Target sequence: MIRTGLLLGAFVAAGAFAADGAGVAQRDVNQQNRIAAGLDSGQLTTREAASLEHKESVVGRMEAQALKDGELTAGESAKLDAAQDHVSQAIRHQKHDAQVGNPDSASAERMQASVQRSANQEARIQQGLESGSLSGQEAARLEHGQARVNHRQARSGADGHVGAREAHGMQHSQGRQSARIYGKKHN

Starting binder sequence: SELEEEFAAETSALFEQFKEAARPVFLKYGDSEDEESEELFDESFSRVLSSFLRKYAALKRRQARRRAQ

Predicted complex (target, then binder):
Amino acid sequence: MIRTGLLLGAFVAAGAFAADGAGVAQRDVNQQNRIAAGLDSGQLTTREAASLEHKESVVGRMEAQALKDGELTAGESAKLDAAQDHVSQAIRHQKHDAQVGNPDSASAERMQASVQRSANQEARIQQGLESGSLSGQEAARLEHGQARVNHRQARSGADGHVGAREAHGMQHSQGRQSARIYGKKHN
Amino acid sequence: SELEEEFAAETSALFEQFKEAARPVFLKYGDSEDEESEELFDESFSRVLSSFLRKYAALKRRQARRRAQ
């Protein structure tokens, strides 16, 4: 069973991506990477990225609520899928509108760096869930932290400008979050 | 189809309502990291989320009935 059944059974079972916490985290990774890429290419302005990060913060809190018991029901999974689909559509729409960002501006670079760091942190949460080093409840707590960072990104870029003070605030908040991820994965 | 486009627009509008309903909770509690502020955030956000989830389920039931006709 394990040798043969794991190869076949794991494929089938693992196909329910958005039905579990690791799948939810993987979609978050993908969405943050797409926002970061849009900032890097100029397809997203800083203000557009901030607006998308507010949507990410709302979805992130929804994710944390759904995972709070360490379980993700099929009904909760379907609603999270719908929420993440809505955000994916918003990213696609904003990347293809007539607005062009300046990826070389300090604001775009600061926002891009912060968003890329969020993608990397979501990947660490995903890997913790897949490996078992994070429980569902621990991941729920970490998704609270991710959502808080997303909210700070949204506020910092809301007027299209990310000054040094805002960049340091995002860096500090993400540093604290990085420590929380490390601590929960190794306790 | 025109029907599926209408359904997508209805669903998107409901998510926008949810996003805007959540905004005051984020403005009041979203930057604080202490335990009490997180508890207050969760309590307030739970109410907003529950309202959204009820409306979402009702919307999807109505859309499903219309598809069957």
């Amino acid at each position: 069973m394990i040798r043969t059944g794991l190869l076949l059974g794991a494929f089938v079972a693992a196909g329910a991506f958005a039905a579990d916490g690791a799948g939810v985290a993987q979609r978050d990774v993908n969405q943050q990477n797409r926002i970061a890429a849009g900032l890097d290419s100029g397809q997203l302005t800083t203000r557009e990225a901030a607006s998308l990060e507010h949507k990410e913060s709302v979805v992130g809190r929804m994710e944390a609520q759904a995972l709070k018991d360490g379980e993700l029901t099929a009904g909760e999974s379907a609603k999270l899928d719908a929420a993440q689909d809505h955000v994916s559509q918003a990213i696609r729409h904003q990347k293809h509108d007539a607005q062009v960002g300046n990826p070389d501006s300090a604001s775009a670079e600061r926002m891009q760096a912060s968003v890329q760091r969020s993608a990397n942190q979501e990947a660490r949460i995903q890997q913790g869930l897949e490996s078992g080093s994070l429980s569902g409840q621990e991941a729920a707590r970490l998704e609270h932290g991710q959502a808080r960072v997303n909210h700070r990104q949204a506020r910092s870029g809301a007027d299209g400008h990310v000054g040094a003070r805002e960049a340091h605030g995002m860096q500090h908040s993400q540093g604290r979050q990085s420590a929380r991820i490390y601590g929960k994965k190794h306790n | 189809s025109e029907l599926e486009e209408e359904f997508a627009a209805e669903t998107s509008a409901l998510f926008e309502q949810f996003k805007e309903a959540a905004r005051p909770v984020f403005l009041k509690y979203g930057d604080s990291e202490d335990e009490e502020s997180e508890e207050l955030f969760d309590e307030s956000f739970s109410r907003v989320l529950s309202s959204f989830l009820r409306k979402y389920a009702a919307l999807k039931r109505r859309q499903a009935r219309r598809r069957a006709q």

The target was a DUF4148 domain-containing protein from Pseudomonadota, possibly a single domain of it. The site was helical, with the hydrophobic V58 and M62 flanked by H54, K55, R61, K79 and H86, and a cluster of arginines (R148, R155, R176, R180) alongside. The 69-residue minibinder met it with two helices and the loop between them. All structures and binding outcomes here were predicted, not measured.

Each design was compared with the current lead, initially the starting binder. Swaps always refer to binder residues.

## Design 1: F15W

The binder's F15, in helix 1, packed against the target's A82, A83 and H86. The tryptophan variant was predicted to associate more readily and became the current lead. W15 kept A83 and H86 and traded A82 for M62, although the binder's E16 lost its hydrogen bond to H86. The larger ring probably covered more hydrophobic surface.

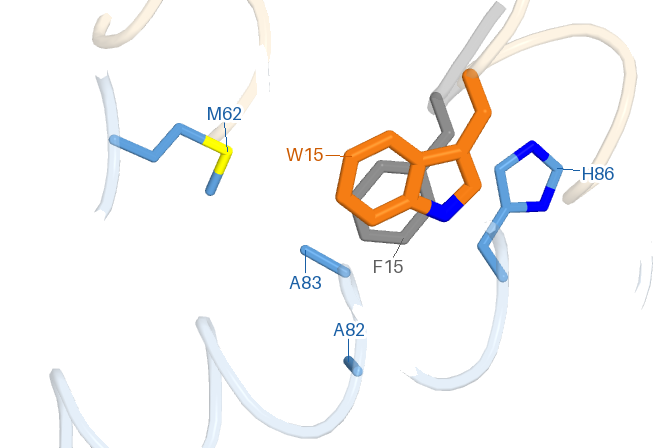
F15W beside target M62, A82, A83 and H86, with the old side chain gray, the new one orange and target residues blue. Dashes in these pictures mark polar contacts in a single prediction; the discussion ignores those that don't recur across predictions.

## Design 2: E16Q/F41Y

E16 in helix 1 formed a salt bridge with the target's K55, and F41 in helix 2 lay against its R61. Together the swaps appeared highly unfavorable to predicted binding and were dropped. No reliable pose emerged, and this design could not separate the lost charge from the added hydroxyl.

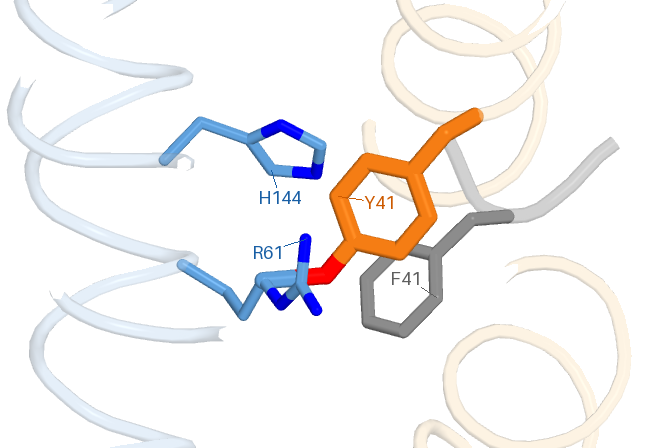
F41Y with target R61 and H144.

## Design 3: R23T/E38D

R23 in helix 1 rested on the target's H54, while E38 in helix 2 paired with its R61 and R148. The modelled result was a large loss of binding, with no dependable placement of the binder. A shorter acid may have struggled to reach both arginines, but R23T could also have been responsible.

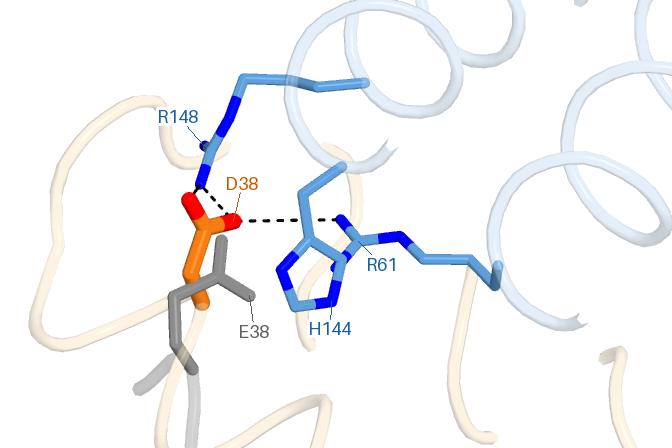
E38D with target R61, H144 and R148.

## Design 4: E33K

The loop residue E33 made salt bridges with the target's R148 and R176. Lysine sharply reduced predicted binding and left the pose uncertain. Putting a positive charge among arginines likely turned attraction into repulsion.

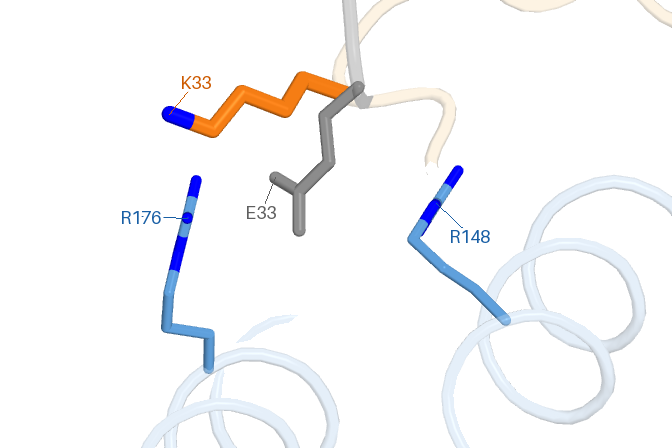
E33K, overlaid on the earlier design's pose, with target R148 and R176.

## Design 5: F41Y

This design changed only F41, the ring against the target's R61. It was expected to bind far less strongly, and no convincing complex was found. The hydroxyl may have been hard to accommodate there. This swap was enough to account for design 2, leaving the effect of E16Q unknown.

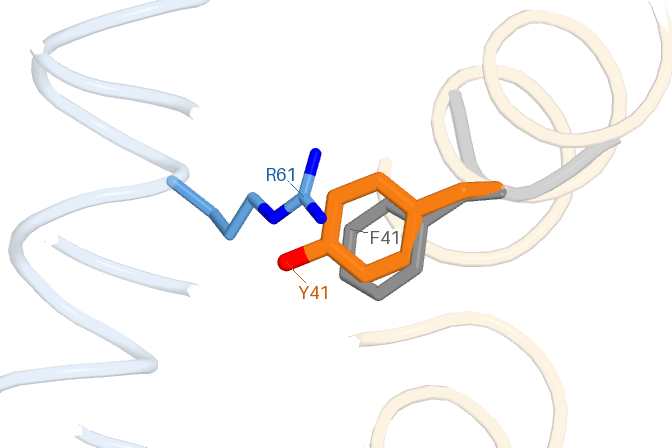
F41Y, overlaid on the earlier design's pose, with target R61.

## Design 6: L53E

L53 in helix 2 leaned on the target's K79. The glutamate variant associated more readily in the prediction and became the current lead, carrying F15W with it. E53 kept the packing and added a salt bridge to K79. Glutamate plausibly suited both parts of the lysine, its hydrocarbon stem and its charged tip.

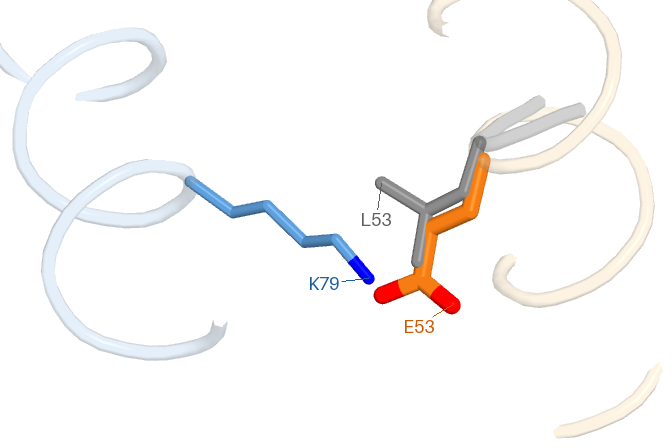
L53E with target K79.

## Design 7: K19A/F52Y

K19 in helix 1 touched the target's H54 and K55, placing two positive charges close together. F52 in helix 2 had no consistent target contact. The pair was strongly favorable to predicted binding, and both swaps joined the current lead.

A19 kept a backbone hydrogen bond to the target's H54 and packed on V58, while Y52 reached K79. The binder's S12 gained hydrogen bonds to H86 and its W15 reached K55, though E53 lost its salt bridge. Relief of charge repulsion and the new ring contact could both have helped.

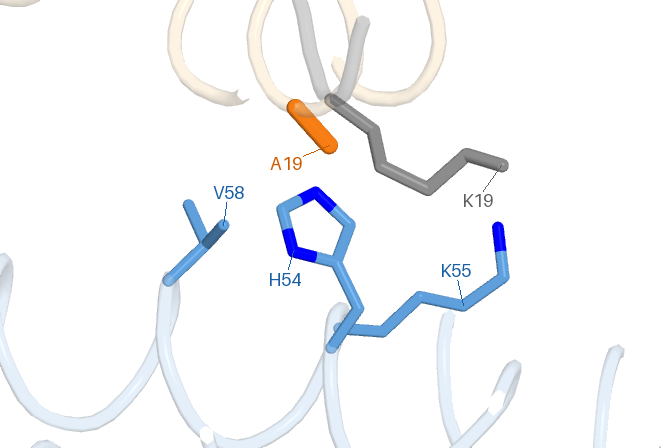
K19A with target H54, K55 and V58.

## Design 8: S12N

S12 in helix 1 made both a backbone and a side-chain hydrogen bond with the target's H86. Asparagine brought a loss of modelled binding and was not kept. The backbone bond disappeared, and the binder's W15 came away from the target's V58 and M62. The bulkier side chain may have nudged helix 1 out of its close fit.

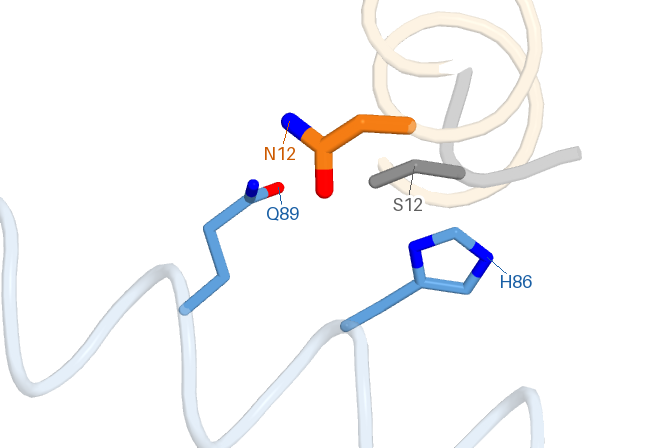
S12N with target H86 and Q89.

## Design 9: Y52S

Y52 lay against the target's K79. Serine reduced predicted binding, so tyrosine stayed. S52 made no lasting target contact, and the binder's A19 lost the target's V58. The return of the salt bridge from E53 did not compensate. This suggested that the ring was useful, without showing how much of design 7's gain came from F52Y.

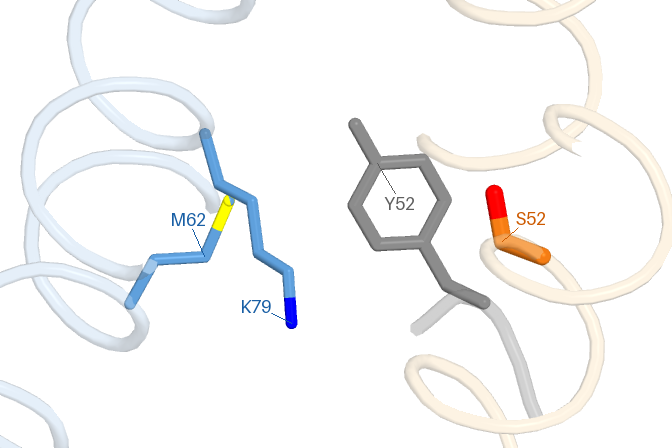
Y52S with target M62 and K79.

## Design 10: R23I/D31F

R23 contacted the target's H54, and D31 in the loop formed a salt bridge with its R155. This variant was expected to bind less strongly and was set aside. It adopted a different pose, with I23 on the target's K79 and F31 on Q89, A90 and H93. Losing the loop's charge pair may have loosened the original arrangement, but neither swap was tested alone.

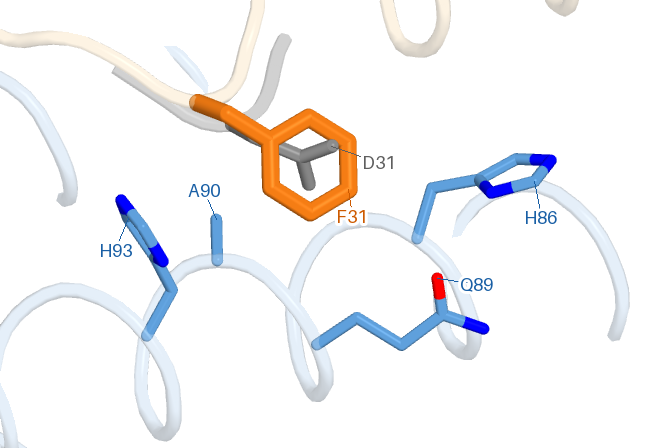
D31F, with the old binder overlaid on the new pose, near target H86, Q89, A90 and H93.

## Design 11: F18R

F18 in helix 1 covered the target's V58 and M62. The arginine variant was predicted to associate less readily than the current lead. R18 held only M62, the binder's W15 also lost V58, and S12 lost its bonds to H86. A charged group was probably a poor cover for this hydrophobic patch, despite new contacts elsewhere.

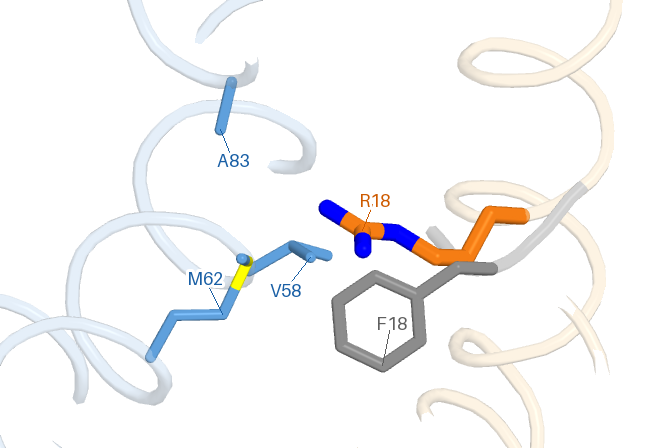
F18R with target V58, M62 and A83.

## Design 12: D42E

D42 in helix 2 formed a salt bridge with the target's R61. Lengthening it seemed inconsequential for predicted binding, so the current lead stood. E42 made the same bridge, suggesting that either acid could reach the arginine.

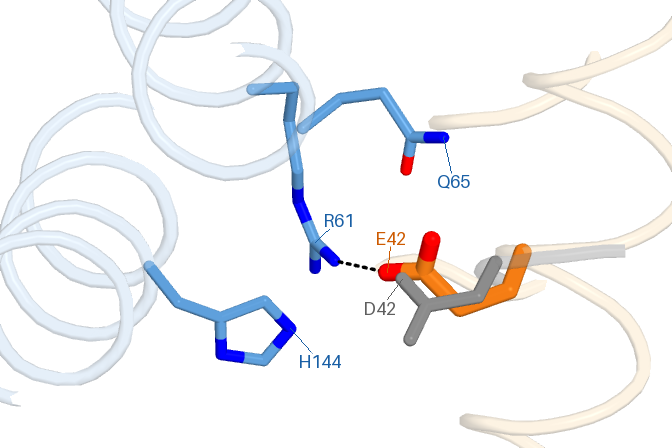
D42E with target R61, Q65 and H144.

## Design 13: S32Y

S32 in the loop only grazed the target's R148. Tyrosine produced essentially no change in modelled binding and was not adopted. It made equally little contact, so this position probably lay at the margin of the interface.

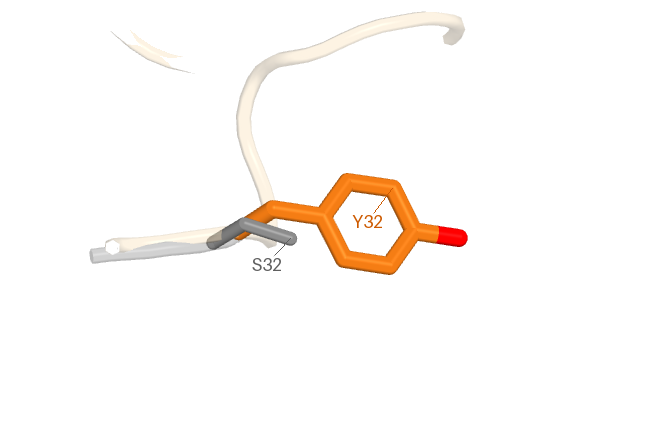
S32Y, with no target residue near enough to be drawn.

## Design 14: A19V/R23F

A19 packed on the target's V58 and made a backbone hydrogen bond to H54, which R23 also touched. The swaps reduced predicted binding and were dropped. Both new residues still met H54, but V19 lost V58, and the binder's S12 and W15 lost H86 and K55 respectively. Branched valine may have crowded the helix, though R23F could equally have contributed.

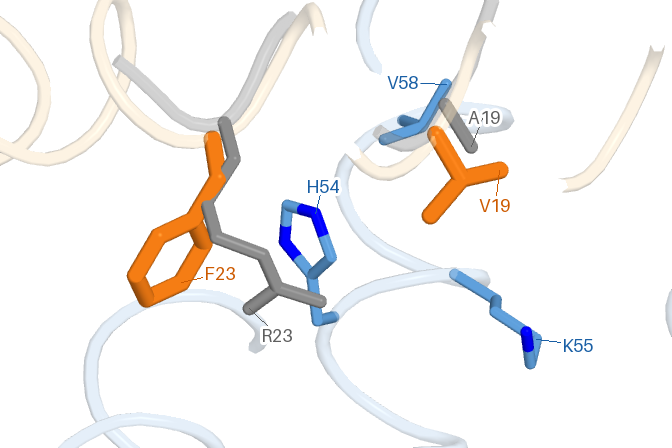
A19V/R23F with target H54, K55 and V58.

## Design 15: R23T/F41Y

R23 and F41 sat against the target's H54 and R61 respectively. With both swapped, the binder was expected to bind far less strongly, and the current lead stayed. T23 hydrogen-bonded to H54 and Y41 still packed on R61, so the contacts did not explain the drop. It matched the earlier F41Y results, while R23T remained untested alone.

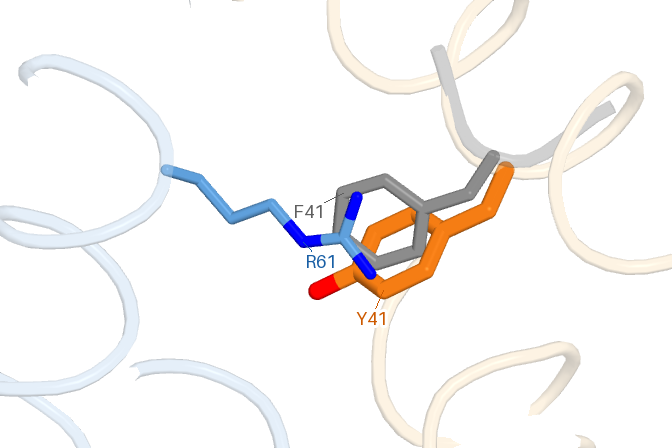
F41Y with target R61.

## Design 16: E16D/F45Y

E16 paired with the target's K55 and both packed on and hydrogen-bonded to H86. F45 in helix 2 packed on the target's R61 and M62. The variant associated less readily in the prediction and was not kept. D16 retained the polar bonds but not the packing. Y45 kept R61 and exchanged packing on M62 for hydrogen bonds to the backbone of V58 and M62. Lost packing at either position may have outweighed the new bonds.

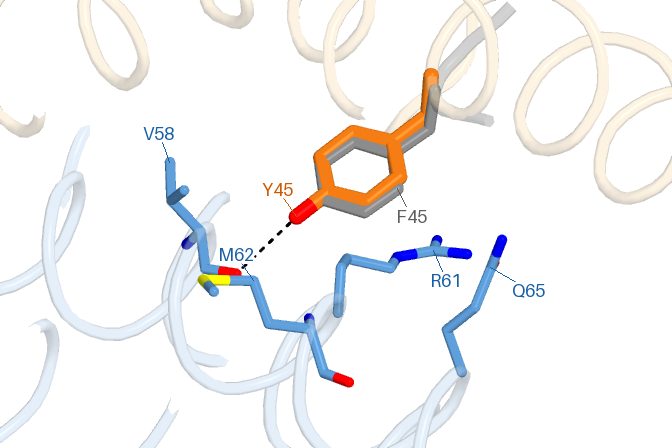
F45Y with target V58, R61, M62 and Q65.

## The resulting binder

The best design overall was design 7, carrying F15W/K19A/F52Y/L53E. It was predicted to bind far better than the starting binder, with a confidently modelled interface.

Final sequence: SELEEEFAAETSALWEQFAEAARPVFLKYGDSEDEESEELFDESFSRVLSSYERKYAALKRRQARRRAQ

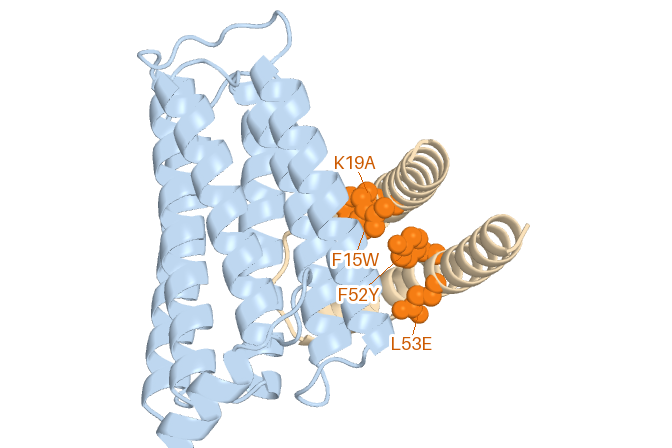
The final complex, with the target pale blue, the binder pale orange and the side chains changed from the start as orange spheres.

## What the target wants

The predictions favored aromatic cover for the target's V58 and M62, supplied by the binder's W15 and F18, with F26, F45 and L49 contributing in every case as unchanged residues of the lead. Small residues suited helix 1 where it approached the target: serine at 12 beside H86 and, less certainly, alanine at 19 near K55 and V58.

Around this core, the favored binder met positive charge with acids. Its E16 faced the target's K55, D31 and E33 met the arginine cluster, and E38 and either acid at 42 paired with R61. The target's K79 was best served by tyrosine at binder position 52 and glutamate at 53, although their contribution did not appear to require a salt bridge.

The predictions argued most strongly against lysine at binder position 33 and tyrosine in place of F41, and also against arginine at 18, asparagine at 12 and serine at 52. Every design that replaced R23 fared worse, but always alongside another swap, so its importance remained uncertain.